# Editing a minibinder against dTDP-4-dehydrorhamnose 3,5-epimerase

The surface this binder covers on dTDP-4-dehydrorhamnose 3,5-epimerase from Eubacteriales is a patch of aromatic and aliphatic strand residues, bordered by a proline-containing loop, several lysines and the target's N-terminal strand. The 67-residue minibinder lies across it mainly with its first helix and second strand. All structures and binding outcomes here are computed, so none should be taken as an experimental result.

Target sequence: MYKINKTNIEGPIEIIPNIFTDHRGVSIKPFHSDTFKRLGLEYDFNEDLMVTSNKGVLRGLHLQKPPYEQAKLIYCVKGSIFDVAVDVRKESLTYGQYACFYIDAKKHNIVYIPAGFAHGYLVIEDDTTVIYKMSSIYSPSHEDGIRWDSINIPWPIKEPILSEKDNKLPPFNSFISEF

Starting binder: SKENRRRRPVTIREEVDEKNWTEVIKLVYDKAPEAAGSDEVSYSVSMEFDPETGKMLLILKVIVLSD

Structure prediction before any mutation:
């Protein structure tokens, strides 16, 4: 049903769904709870977010602290993003390392990010729309983050468009993980 | 199973700048080999400055992971 591509970091994966095409168009199932359960992935998502952004916008790197930690399912319904997950699990052999993904609506690919990762992306095309499915609802008192340029992520541009809040996130070397 | 799967490391390098970065990202990921069957891939992305050309290089390394 789903093809799974892994990275050098245990947890974050790329998911390629079955793509059904006929004379009317294309359908995919980005999420199927029974299949996700059988794969050992989070399958109880409680909040969806849809975000539209223009080329050069960077969002992240974001996470929520326990007990409002979030597994995330990320995909584009239009456009494309360069997507990044930073491992902040204190006992992980890959703590402070990152995985990168290219997510494109035309490829129909999906990324799953477990709890314990800081997440962000750089928008490649104007009018890109990203869907998030998240296991925990938004909790402002549990927000945390890492400044986008503080961990040697190979962002292909130097001056992305950021919110003021994201620009003021702490650098990774002062980040204290609660995972 | 005793059947071995080949490990095929591939490195893709493309010059990148503020005018072409969107096309370069798409290009490097389009050139990346896709794993077949049950094989998985590991992606690693980096950037390097080339002082001889004065250009940045976007580098995608892909390793097909076998059982």
């Amino acid at each position: 049903m789903y093809k799974i591509n892994k990275t050098n970091i245990e947890g974050p994966i790329e998911i390629i769904p079955n793509i059904f095409t006929d004379h009317r168009g294309v359908s995919i199932k980005p999420f199927h709870s029974d299949t996700f359960k059988r794969l050992g992935l989070e399958y109880d998502f409680n909040e969806d977010l849809m975000v539209t952004s223009n080329k050069g916008v960077l969002r992240g790197l974001h996470l929520q602290k326990p007990p409002y930690e979030q597994a995330k399912l990320i995909y584009c319904v239009k456009g494309s993003i360069f997507d990044v997950a930073v491992d902040v699990r204190k006992e992980s052999l890959t703590y402070g390392q990152y995985a990168c993904f290219y997510i494109d609506a035309k490829k129909h690919n999906i990324v799953y990010i477990p709890a314990g990762f800081a997440h962000g992306y750089l928008v490649i095309e104007d009018d890109t729309t990203v869907i998030y499915k998240m296991s925990s609802i938004y909790s402002p008192s549990h927000e945390d983050g890492i400044r986008w340029d503080s961990i040697n992520i190979p962002w292909p541009i130097k001056e992305p468009i950021l919110s003021e809040k994201d620009n003021k996130l702490p650098p990774f070397n002062s980040f204290i993980s609660e995972f | 199973s005793k059947e071995n799967r080949r490990r095929r490391p591939v490195t893709i390098r493309e010059e990148v700048d503020e005018k072409n970065w969107t096309e370069v990202i798409k290009l490097v990921y389009d050139k990346a080999p896709e794993a077949a069957g049950s094989d998985e891939v590991s992606y690693s992305v980096s950037m390097e400055f080339d002082p001889e050309t004065g250009k940045m290089l976007l580098i995608l390394k892909v390793i097909v992971l076998s059982d």

Each mutant is built on and compared with the baseline, meaning the best design so far. Edits always refer to the binder.

## A35W

A35W ranks lower than the starting design and is dropped. Binder A35, in the first helix, hydrogen-bonds through its backbone to target K3, whereas the mutant cannot be placed reliably. A backbone bond needs no large side chain, so the indole may simply get in the way.

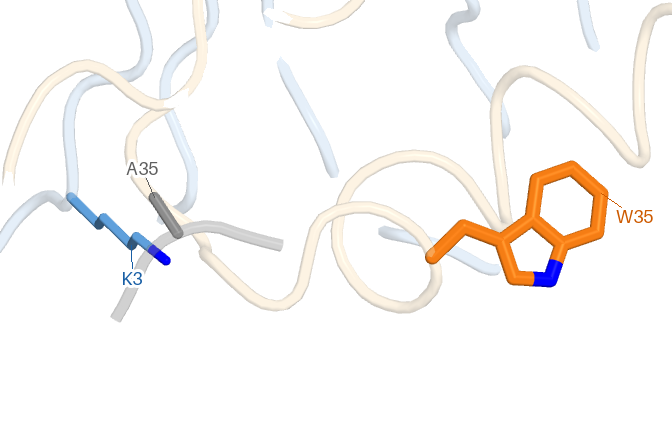
A35W laid onto the earlier pose beside target K3, with the old side chain gray, the new one orange and the target blue. Here and below, any dashes link polar atoms that lie close in one sampled model; the description keeps to bonds found in a majority of the models.

## W21Y

W21Y ranks about level with the baseline, so tryptophan stays. This helix residue rests against target K55, G56, L122, I124, P156 and I157, and tyrosine keeps all but G56. Elsewhere, changes may offset each other: binder T22 and Y43 gain hydrogen bonds to the target backbone, while A35 and E40 lose their links to target K3 and K6.

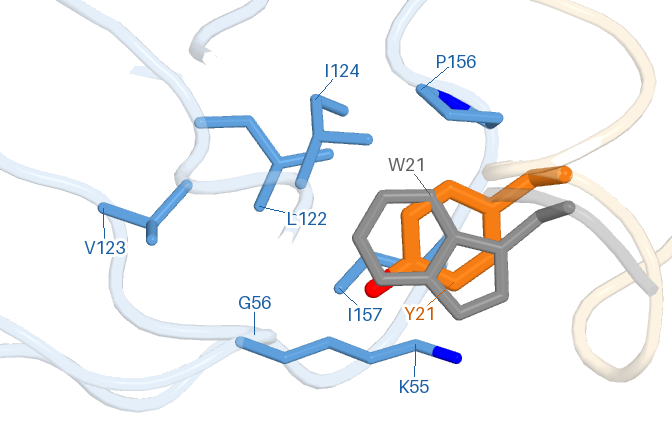
W21Y among target K55, L122, I124, P156 and I157.

## V45M

By the model, V45M is far less likely to bind. The valine, on the second strand, contacts target F82, C100 and P154, but methionine yields no dependable complex. Being hydrophobic is apparently not enough here, and a flexible chain may fit the patch poorly.

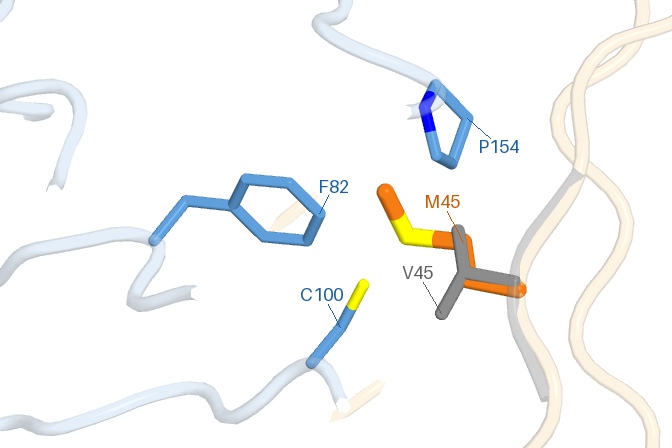
V45M laid onto the earlier pose, with target F82, C100 and P154.

## K26Y

K26Y ranks far lower. From the helix, the lysine lies against target Y102 and E125 and forms a salt bridge with the latter. Tyrosine cannot supply that charge, which may be why the mutant's position becomes uncertain.

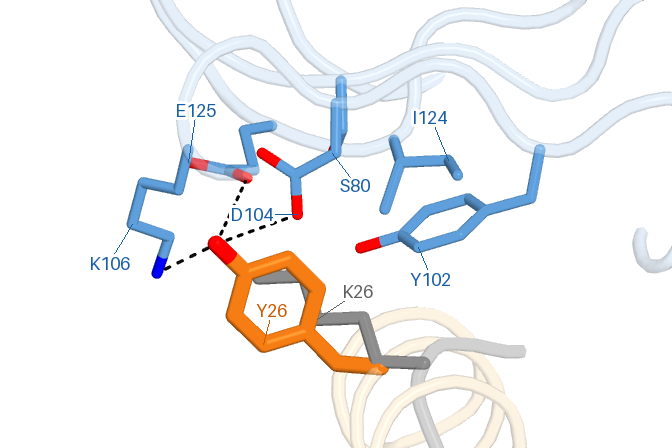
K26Y near target Y102, D104, I124 and E125.

## W21F

With W21F, the design is less likely to bind, by the model. Tryptophan's packing between target K55, I124 and P156 gives way to no clear arrangement. Since tyrosine is tolerated, the site may prefer a ring with extra reach or a polar group, both of which phenylalanine lacks.

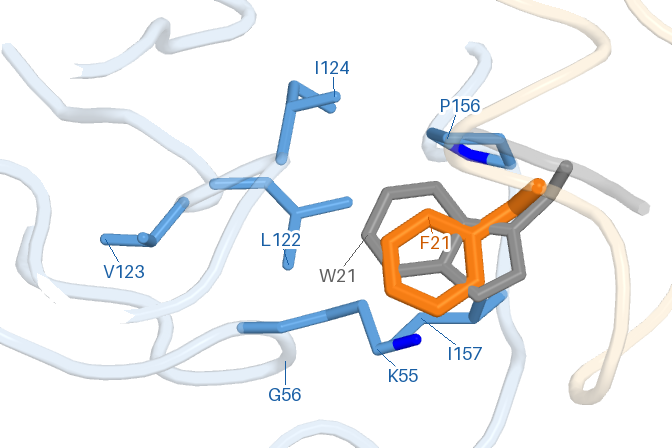
W21F with target K55, L122, I124, P156 and I157.

## I25L

I25L ranks far below the baseline. The helix isoleucine touches target Y102, I124 and P156, and the leucine version has no trustworthy placement. The side chains are isomers, so the position of the branch probably matters to the fit.

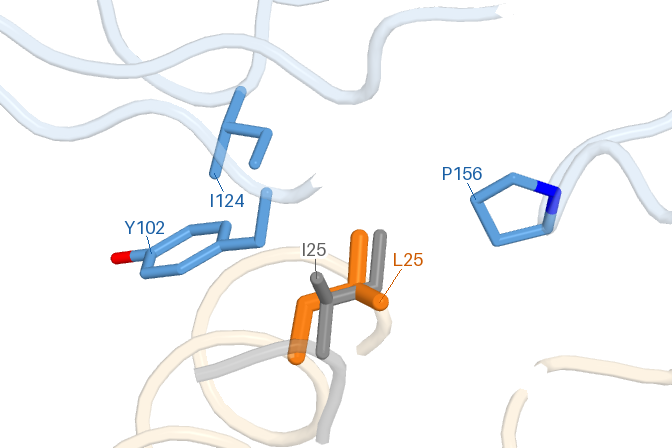
I25L beside target Y102, I124 and P156.

## Y29L

The model rates Y29L far less likely to bind. Binder Y29, a helical turn beyond I25, leans on target Y102, and with leucine the docking is unresolved. A plausible reason is that leucine cannot reproduce the broad contact between aromatic rings.

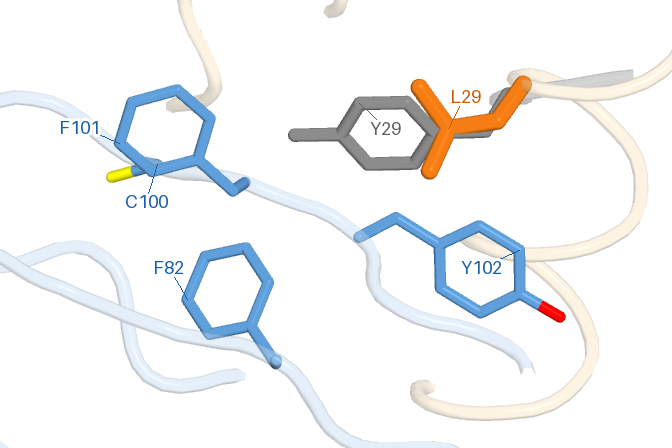
Y29L laid onto the earlier pose, with target F82, C100, F101 and Y102.

## M47V

M47V ranks far lower, leaving the starting design as the baseline. Methionine reaches from the second strand to target P154, while the mutant finds no convincing binding mode. Valine suits strands in general but may be too short to reach this loop.

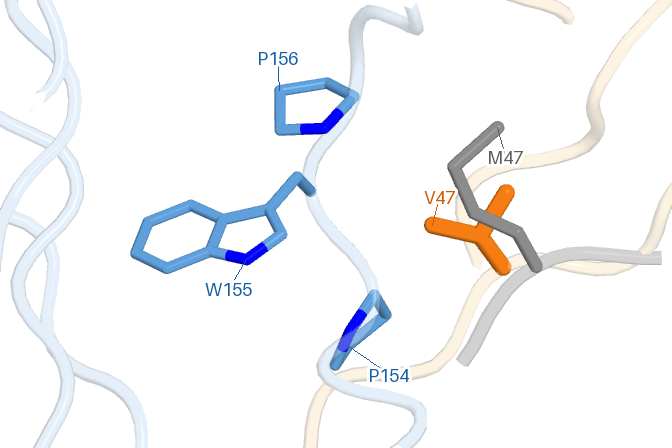
M47V beside target P154, W155 and P156.

## V45W

V45W ranks far higher and becomes the baseline. Tryptophan keeps valine's contacts with target F82 and C100 but gives up P154. Binder I25 now meets target F82, and binder Y29 hydrogen-bonds to target E14 and touches K107, although some helix packing against target G56, P156 and E125 is lost. Given the methionine result, the benefit probably comes from a rigid, flat ring more than from size alone.

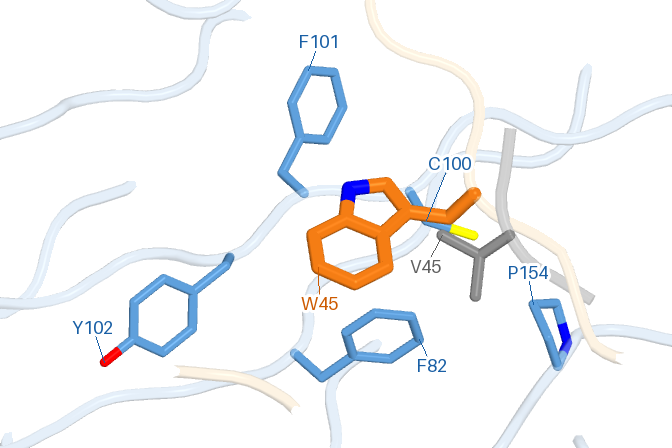
V45W with target F82, C100, F101, Y102 and P154.

## S42I

Added to the V45W baseline, S42I ranks lower and is not kept. The strand serine only grazes target K6, T7 and N8, whereas isoleucine sits against K6 and T7, and binder Y43 gains contact with target E14. These added contacts do not explain the decline.

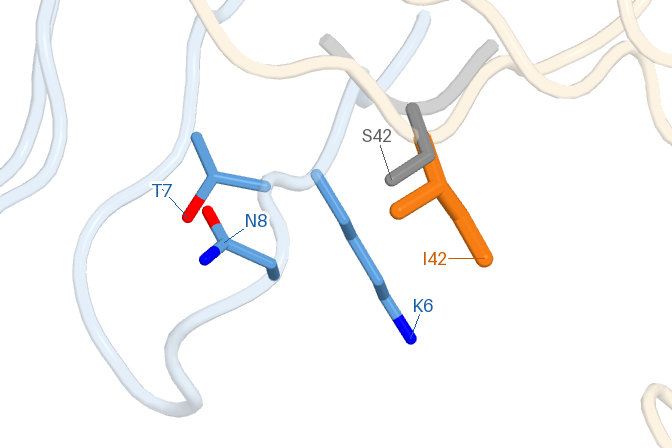
S42I beside target K6, T7 and N8.

## D17N+S38D+S42I

D17N+S38D+S42I is more likely to bind, by the model, and all three edits carry forward. In the binder's loops, N17 skims target P156 just as the aspartate does, and D38 comes marginally close to target K3, where serine has no stable partner. Binder I42 again meets target K6 and T7, and binder E40 gains contact with target K3.

Because S42I alone ranks lower, the gain presumably needs one or both loop edits, but their contributions cannot be separated.

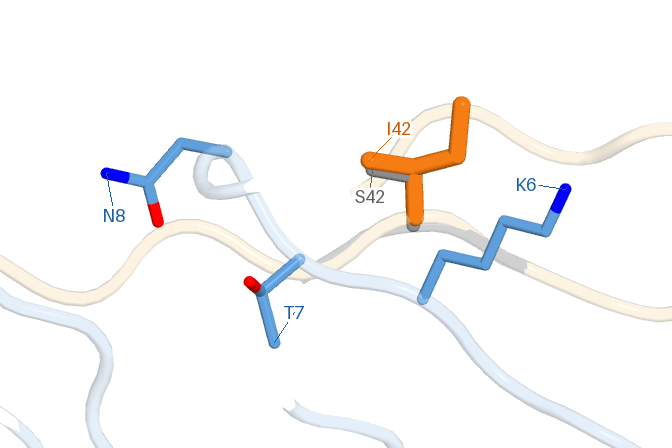
The S42I edit of D17N+S38D+S42I, with target K6, T7 and N8.

## D30E+V41S+M47F

D30E+V41S+M47F ranks far lower and is discarded. In the baseline, helix residue D30 forms a salt bridge with target K107, strand residue V41 hydrogen-bonds to target N5 and K6 while resting on N5, and M47 covers target P154 and P156.

The mutant cannot be docked with confidence. A longer acid, a weaker strand former or a stiff ring against the prolines could each be responsible.

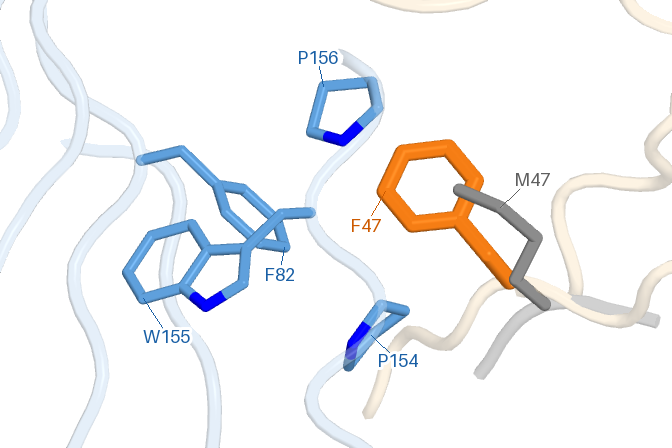
The M47F edit laid onto the earlier pose, with target F82, P154, W155 and P156.

## S44M

S44M leaves the ranking essentially unchanged, and serine is retained. Either side chain at this strand position contacts target N8, with nothing gained or lost elsewhere. The extra hydrophobic length seems to find no use.

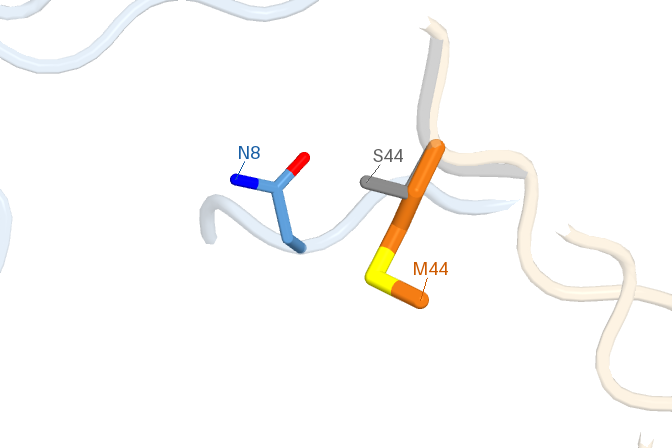
S44M next to target N8.

## N17V

By the model, N17V makes binding far less likely. The asparagine only brushes target P156, and valine has no lasting contact. Binder I25 regains target P156, but binder E18 loses its hydrogen bond to the backbone of target K158. The effect may be indirect, with a β-branched residue disfavoring a loop shape that asparagine allows.

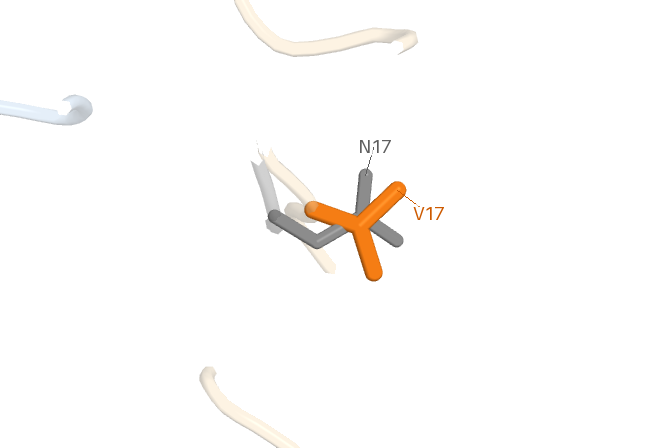
N17V, with no target residue close enough to be drawn.

## E18D

E18D ranks far below the baseline. The loop glutamate lies along target I157 and hydrogen-bonds to the backbone of K158, while the aspartate mutant has no well-defined placement. The charge is the same, so the loss of one methylene's reach is the likely cause.

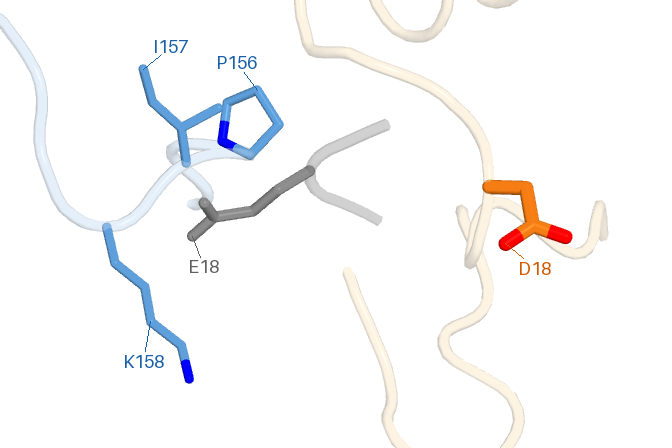
E18D laid onto the earlier pose, with target P156, I157 and K158.

## P33E

P33E ranks higher and is carried forward. Proline at this helix position has no consistent target contact, whereas glutamate lies against target K107 and forms a salt bridge with it. Binder G37 and E40 also gain hydrogen bonds to target K3 and I4, respectively.

In exchange, binder K26 loses its salt bridge with target E125 and sits near the like charge of K107, and binder Y29 loses a hydrogen bond to target N109. The new ion pair, perhaps helped by removing a proline from the helix, appears to outweigh these costs.

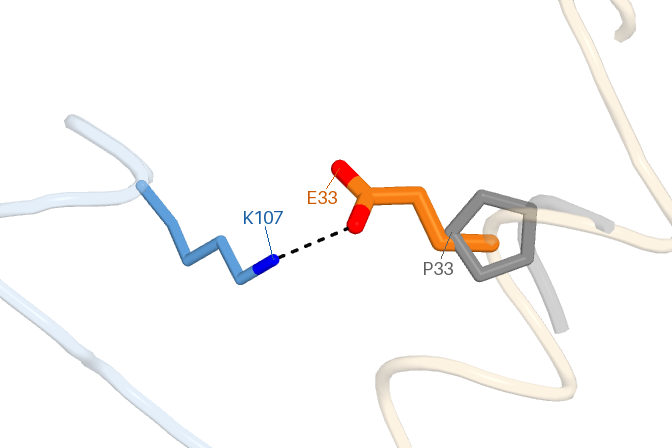
P33E beside target K107.

## D17N+P33E+S38D+S42I+V45W

The best design overall combines these edits and is predicted to be far more likely to bind than the start.

Final binder: SKENRRRRPVTIREEVNEKNWTEVIKLVYDKAEEAAGDDEVIYSWSMEFDPETGKMLLILKVIVLSD

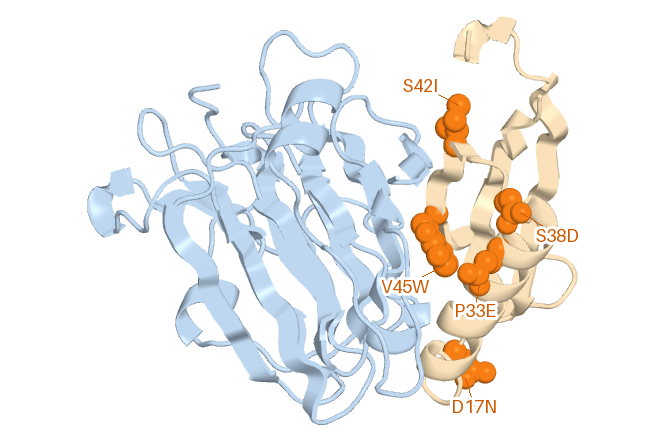
The whole final complex, with the target pale blue, the binder pale orange and side chains that differ from the start as orange spheres.

## What this target wants from a binder

The predictions favor a closely fitted, aromatic-rich core. On the binder's strand, that means tryptophan at 45 against target F82, C100 and Y102, and methionine at 47 reaching target P154 and P156. On the helix, it means tryptophan or tyrosine at 21 near target L122 and I124, with isoleucine at 25 and tyrosine at 29 around target Y102.

At the rim, the favored design sets acidic D30 and E33 beside target K107 and extends E18 to the backbone of target K158. Binder V41 and Y43 pair through their backbones with target K6. Lysine is preferred to tyrosine at binder position 26, although its salt bridge is absent from the final complex, while position 44 accepts serine or methionine.

The predictions argue against tryptophan at 35, valine at 17 or 47, methionine at 45 and leucine at 29. They also disfavor the seemingly conservative W21F, I25L and E18D, which suggests that shape and reach matter here as much as chemical class.